User: A methionine juts from a helix of methanesulfonate monooxygenase, beside an open strand edge. What should a minibinder bring to that site? Here are the sequences.

Target, possibly one domain of the protein: MNVVAKPELKSLDDTIRETIYRACLLLDDEKFMEWLALCAPDFSYRITTYSPEIRRPMTWYEQDVAGLKGMIEMLPKHNTDHGRLTRHVTVYAVDSDPARGEAKATSSFACYRTMLDGINSHIDSGETQLFLIGKYYDRFRIDEHGPHFIERNVFLDTRRLDKGSHYPI

Starting binder: GNLVRFRKAFNRNLALRLVIDRERGRYFLRIRARDDGAPVEVDEEGRFGPRIRRRLLRLLRRILRRFRDSDIRFAIDLAILAVKRV

Computed backbone of the complex, before any changes:
Amino acid sequence: MNVVAKPELKSLDDTIRETIYRACLLLDDEKFMEWLALCAPDFSYRITTYSPEIRRPMTWYEQDVAGLKGMIEMLPKHNTDHGRLTRHVTVYAVDSDPARGEAKATSSFACYRTMLDGINSHIDSGETQLFLIGKYYDRFRIDEHGPHFIERNVFLDTRRLDKGSHYPI
Amino acid sequence: GNLVRFRKAFNRNLALRLVIDRERGRYFLRIRARDDGAPVEVDEEGRFGPRIRRRLLRLLRRILRRFRDSDIRFAIDLAILAVKRV
Repeated sequence: MNVVAKPELKSLDDTIRETIYRACLLLDDEKFMEWLALCAPDFSYRITTYSPEIRRPMTWYEQDVAGLKGMIEMLPKHNTDHGRLTRHVTVYAVDSDPARGEAKATSSFACYRTMLDGINSHIDSGETQLFLIGKYYDRFRIDEHGPHFIERNVFLDTRRLDKGSHYPI
Repeated sequence: GNLVRFRKAFNRNLALRLVIDRERGRYFLRIRARDDGAPVEVDEEGRFGPRIRRRLLRLLRRILRRFRDSDIRFAIDLAILAVKRV
């Protein structure tokens, strides 16, 4: 019996890439609770950069889901940067292990900030600046509902932060 | 939770690390923060309990009042929230 191949189902690697892109879109749109809904309850979030002073990576921020919820709740109090963030991301590699229900991914990102605020607010608005460059090192657990983030390590090439922005990266 | 691990260091003006391990009954707090005034440096650890929890909250609130820089205040306020969750 010669059967023409059925239309391809979405591969696990494609599903992982789509999950990363969806996470970035949710973060760009400031839908932070929807972003956390992509994460497993044991999700670990970290921001790291290389420190030439100690010749090793240094952790700038590290939190679990409860801590991230607290951070999101505090943004209106402390976030003085009213700019909007826009990510451009490319997934460089996905290493999936369907037998173990696990996956890892390495992505590169550039994050731009568009200023929406100034002395006369509408006069200074519209400028876009490169804000952050780095990589995402992501780990996933995969179940019957799809992939869930269990780790995101944001490795920043950018080692100087401008004032006022506390949004998740 | 049984383990609170919080770290924030955005630039040279701020480094904060807080660990509270309820299972072991231990805590660690390090702060290095500065702006235009005198810097604040804290480096302490020990046994964790209700008295230390209250003392940490007082300390962090006092430090919060010393700084106007929003990045420093954000980090201190996050640490306060983390201690309150314990």

Reply: That methionine is target M74, and binder F74, D77, L78 and L81 surround it from the second helix. The binder's first strand pairs with target W60 and E62, while binder D71 hydrogen-bonds to a target loop at G164 and H166. All structures and rankings here are computed, and none reflects a measured affinity.

User: What does R7Y/F74R do to the binder?

Reply: It ranks far worse than the start, with no reliable pose. Binder R7 lies against target T59, and F74 nestles among target M71, M74, H78 and H166. Putting a charge in that largely nonpolar patch is plausibly costly, though the tyrosine may contribute.

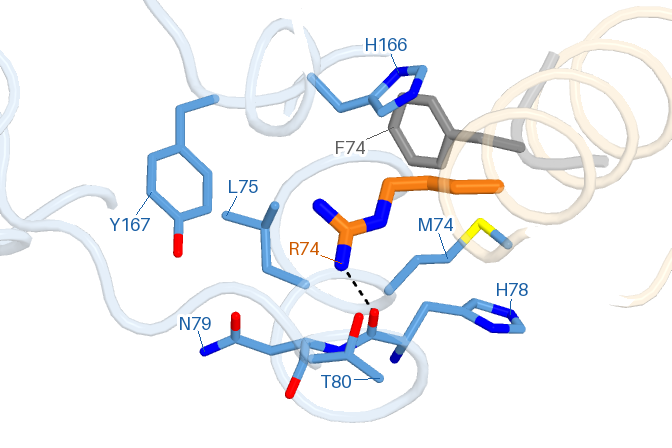
F74R near target M74, H78 and H166, with the old side chain gray, the new one orange and target residues blue. Each close-up shows one of several predicted models, with close polar atoms joined by dashes; the text counts only contacts that most of the models share.

User: And R7M/L78H?

Reply: Predicted binding is far weaker. Binder L78 normally rests on target M71 and M74, and a polar histidine may suit them poorly. With the placement uncertain, its effect can't be separated from losing the strand arginine.

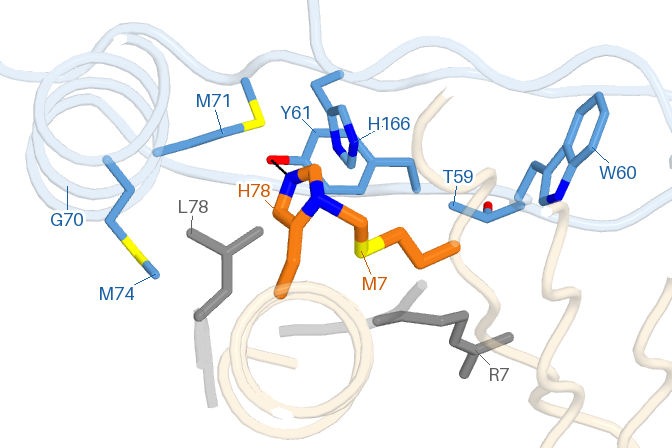
L78H and R7M, with target T59, M71 and M74.

User: What about F6Y/D71L?

Reply: This is expected to hurt badly, and no dependable complex emerges. Leucine cannot make binder D71's hydrogen bonds to target G164 and H166. Tyrosine also adds a hydroxyl where binder F6 meets target Y61 and Q63, so either edit could be responsible.

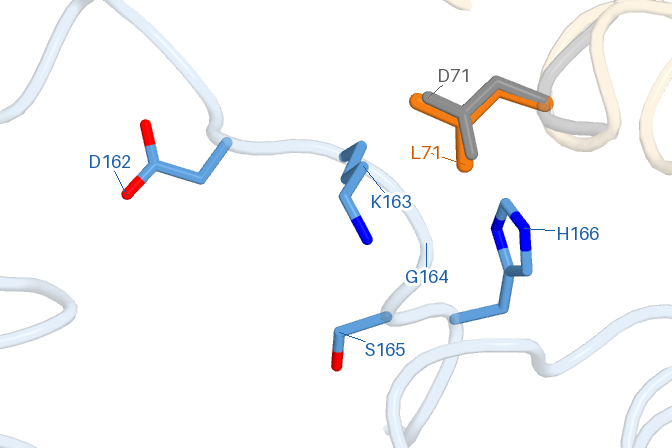
D71L laid onto the earlier pose, beside target G164, S165 and H166.

User: How does R7K/R73M fare?

Reply: It ranks far worse. Lysine keeps the charge at binder position 7, and binder R73 only grazes target H78, so the original contacts don't explain why the pose becomes unreliable.

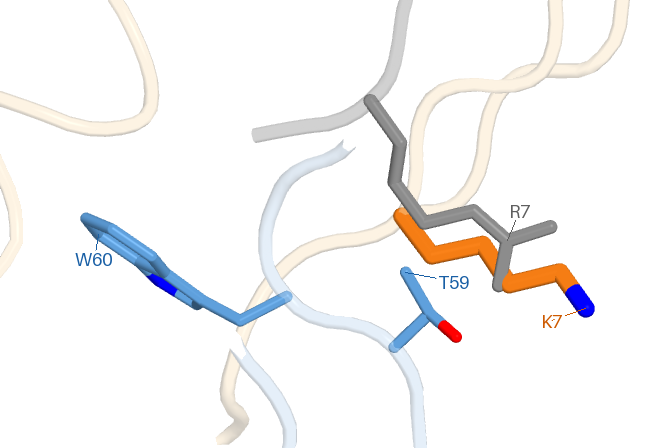
R7K beside target T59 and W60.

User: R5Y/L78W?

Reply: The design is expected to be a weaker binder, and its placement is uncertain. Tyrosine gives up binder R5's salt bridge to target E62, while tryptophan may be too bulky for the leucine's spot on target M71 and M74.

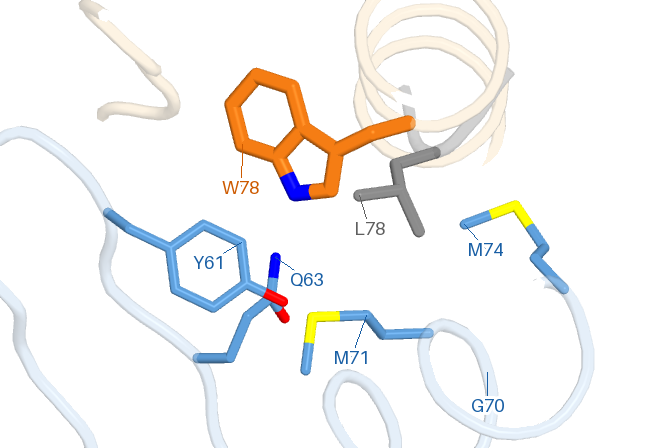
L78W with target G70, M71 and M74.

User: What happens with D71T/F74L?

Reply: It is predicted to destabilize the complex. Binder T71 keeps a hydrogen bond to target H166 but loses the one to G164. Binder L74 touches target L75 in place of M71. The binder shifts, gaining loop contacts at target R160 and S165 while losing R7's backbone bond to target E62. The original pair may hold the strand in better alignment.

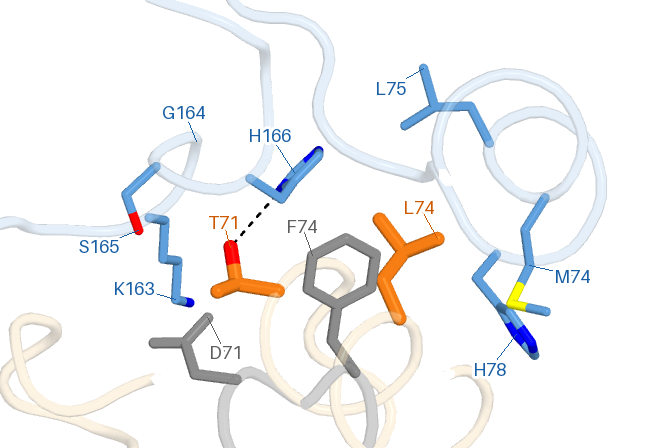
F74L and D71T, with target M74, L75, H78 and H166.

User: And F6H/R73E?

Reply: That ranks far worse, without a trustworthy pose. Histidine offers target Y61 and Q63 a smaller, more polar ring than binder F6 does. The other edit reverses a charge at the rim, and either could matter.

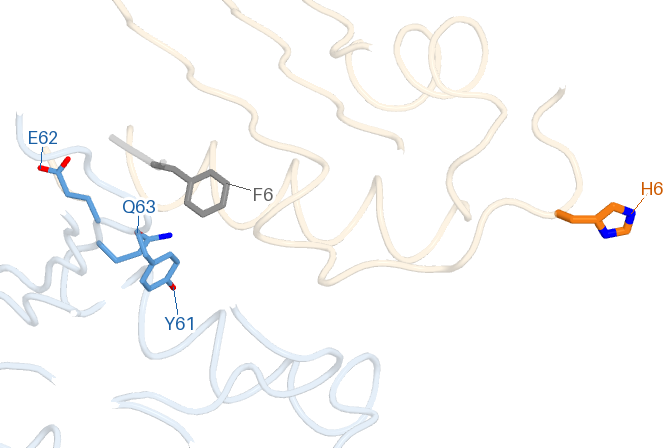
F6H laid onto the earlier pose, near target Y61, E62 and Q63.

User: What about F74D/D77E?

Reply: Predicted binding is much weaker, and the binder finds no clear position. Aspartate at binder 74 replaces the ring covering target M71 and M74 with a charge that is costly to bury. That seems likelier to matter than lengthening binder D77, which hydrogen-bonds to target H78.

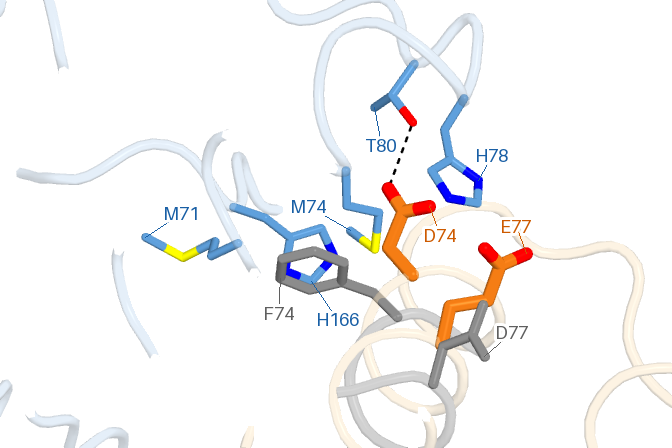
F74D and D77E, with target M71, M74 and H78.

User: How about F74R/L78F?

Reply: The pair is expected to hurt severely. Both binder residues that cover target M71 change, one gaining charge and the other bulk. No reliable pose remains to show which is less welcome.

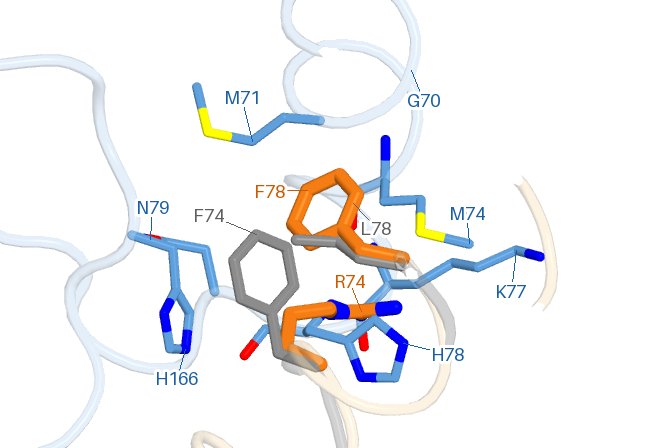
F74R and L78F laid onto the earlier pose, near target M71, M74 and H78.

User: D77E/L78M?

Reply: It ranks about the same, so the start remains the current lead. Binder M78 still rests on target M71 and M74, suggesting that a flexible nonpolar chain can stand in for leucine. Binder E77 keeps the hydrogen bond to target H78 and adds a salt bridge to target K77, with no net benefit for the pair.

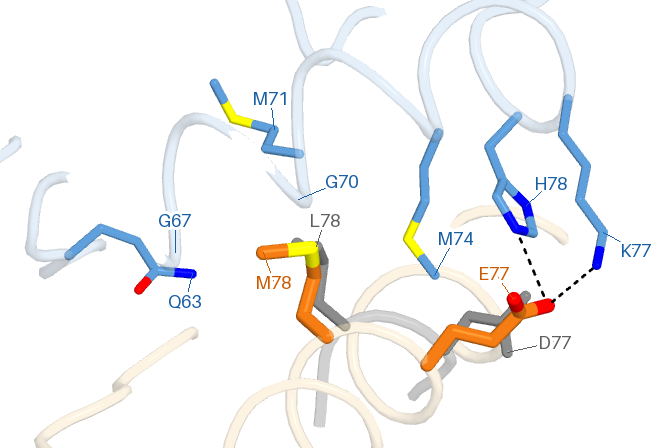
L78M and D77E, with target M71, M74, K77 and H78.

User: What does R7A/S70N do?

Reply: It ranks better and becomes the current lead. Binder A7 loses contact with target T59 but keeps the backbone bond to E62, which needs no side chain. Where binder S70 only skims the target, N70 lies against target H78 and hydrogen-bonds to its backbone. Binder N11 also gains a backbone bond to target L161. These new bonds may explain the gain, though neither edit is tested alone.

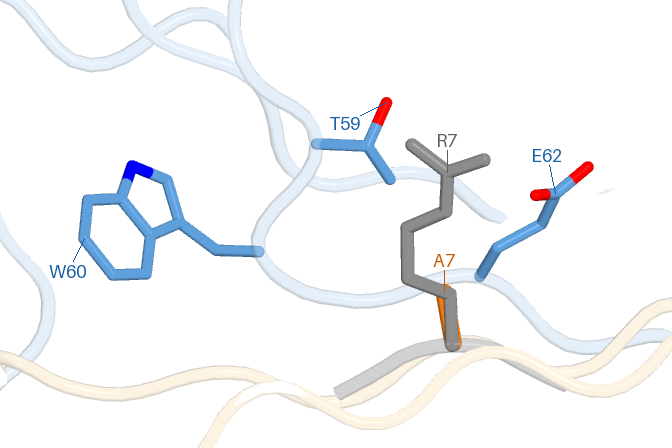
R7A beside target T59, W60 and E62.

User: From there, K8E/L81I?

Reply: This is predicted to destabilize the complex greatly, leaving its geometry uncertain. In the current lead, binder K8 lies on target Y61 and donates a hydrogen bond to the S165 backbone, which glutamate could not donate. Isoleucine's earlier branch may also fit poorly where binder L81 meets target G70 and M74.

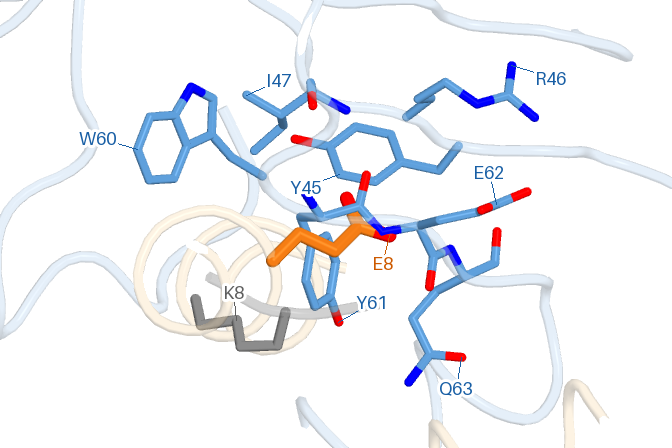
K8E laid onto the earlier pose, near target W60, Y61 and E62.

User: And L78F/L81Q?

Reply: It is expected to be a far weaker binder, with no convincing pose. Both binder leucines touch target M74. Enlarging one and making the other polar probably spoils their close fit around it.

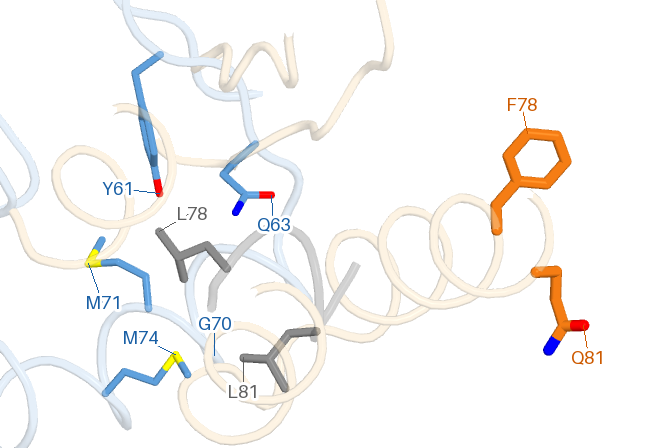
L78F and L81Q laid onto the earlier pose, near target G70, M71 and M74.

User: What about A7R/A82N?

Reply: Predicted binding is stronger, and this becomes the current lead. The restored binder R7 lies along target T59 and E62, now adding a salt bridge with E62 to the backbone bond. Binder N82 hydrogen-bonds to target Q63, where alanine makes no lasting contact. Either could help, and the earlier gain probably doesn't depend on removing the arginine.

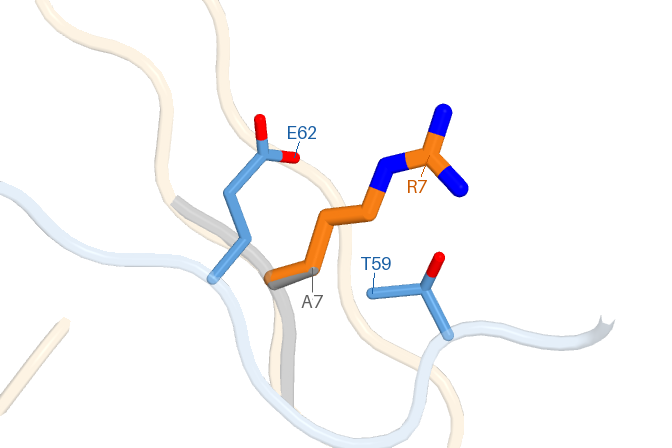
A7R with target T59 and E62.

User: How does R5H/N70D fare?

Reply: It ranks far worse. Binder D70 trades asparagine's bond to the target H78 backbone for bonds to those of N79 and T80. Binder H5 bonds to the target T59 backbone, whereas R5 rests on E62, and binder R7 loses its backbone bond to E62. Disturbed strand pairing may outweigh the new bonds.

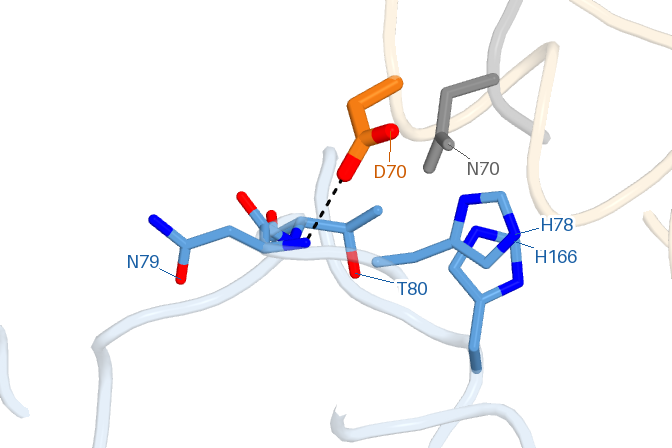
N70D near target H78, N79, T80 and H166.

User: And F28V/N70D?

Reply: This is expected to help, and both edits carry into the current lead. Binder position 28, on the third strand, makes no lasting target contact as either residue, and D70 only brushes target H78, N79 and T80. Binder K8 gains contact with target H166 and D71 with T80, while D77 loses a salt bridge to target K77. The contacts don't clearly explain the gain, but they come with the same N70D, making R5H the likelier problem in the previous design.

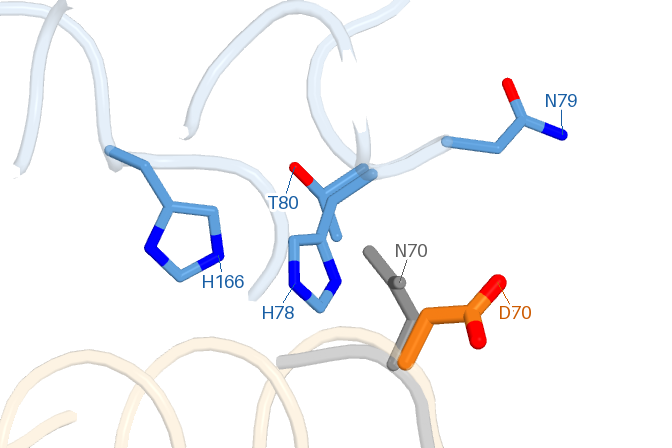
N70D alongside target H78, N79 and T80.

User: What about K8Y/D70N?

Reply: Predicted binding is far weaker, and the pose is unreliable. Tyrosine replaces the binder lysine that touches target Y61 and H166, and position 70 loses its charge. Asparagine serves there in earlier leads, so the contacts offer no simple explanation.

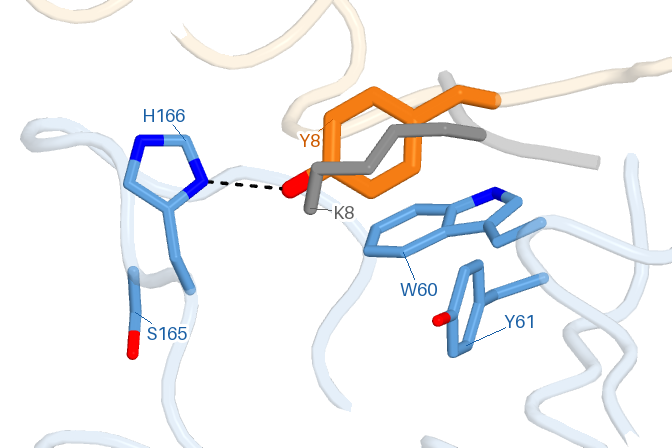
K8Y near target W60, Y61, S165 and H166.

User: K8Y/D77E?

Reply: It ranks about level, and the current lead stands. Binder Y8 reproduces lysine's contacts with target Y61 and H166, including the hydrogen bond to H166. Binder E77 stays on target M74 but lets go of H78. Tyrosine is tolerated here, so the previous drop may come from D70N or that particular combination.

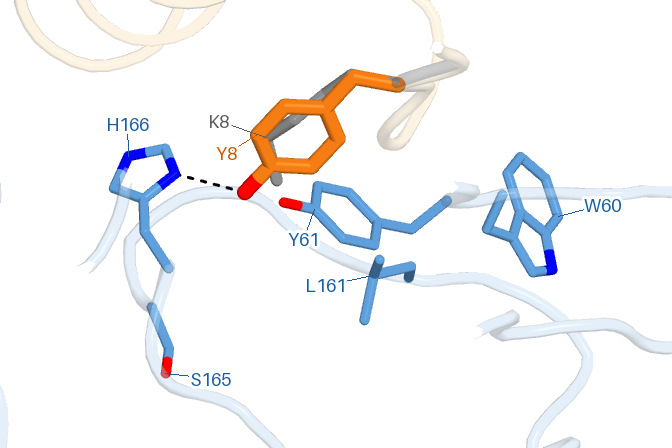
K8Y with target Y61, S165 and H166.

User: Which design is best overall, and what does this target want?

Reply: The best carries F28V/S70D/A82N relative to the start, and it ranks far better, with a confidently predicted interface.

Its sequence is: GNLVRFRKAFNRNLALRLVIDRERGRYVLRIRARDDGAPVEVDEEGRFGPRIRRRLLRLLRRILRRFRDDDIRFAIDLAILNVKRV

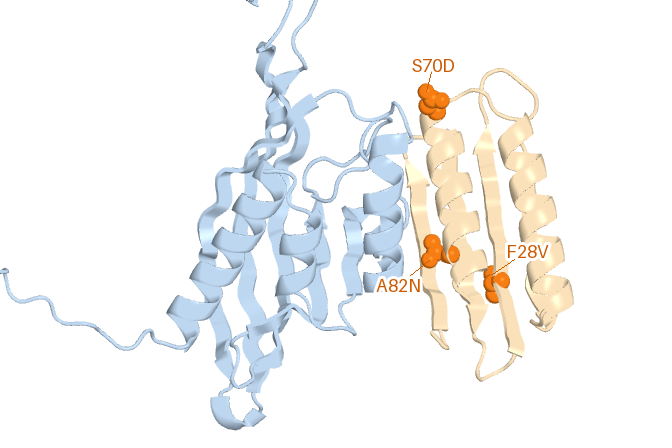
The final complex, with the target pale blue, the binder pale orange and side chains that differ from the start as orange spheres.

The predictions favor nonpolar cover for target M71 and M74: phenylalanine at binder 74, leucine or methionine at 78, and leucine at 81. They also favor a strand paired with target W60 and E62, with phenylalanine at binder 6, arginine at 7 (though alanine is tolerated), and lysine or tyrosine at 8.

Around that core, they favor polar partners: binder D71 for target G164 and H166, an acid at binder 77 near target H78, and binder N82 for target Q63. Binder 70 takes aspartate or asparagine, depending on the other edits.

Since edits come in pairs, individual blame is inferred. Still, the predictions argue against charge at binder 74, rings at 78, a polar residue at 81, and changes that sacrifice D71's hydrogen bonds or the strand pairing.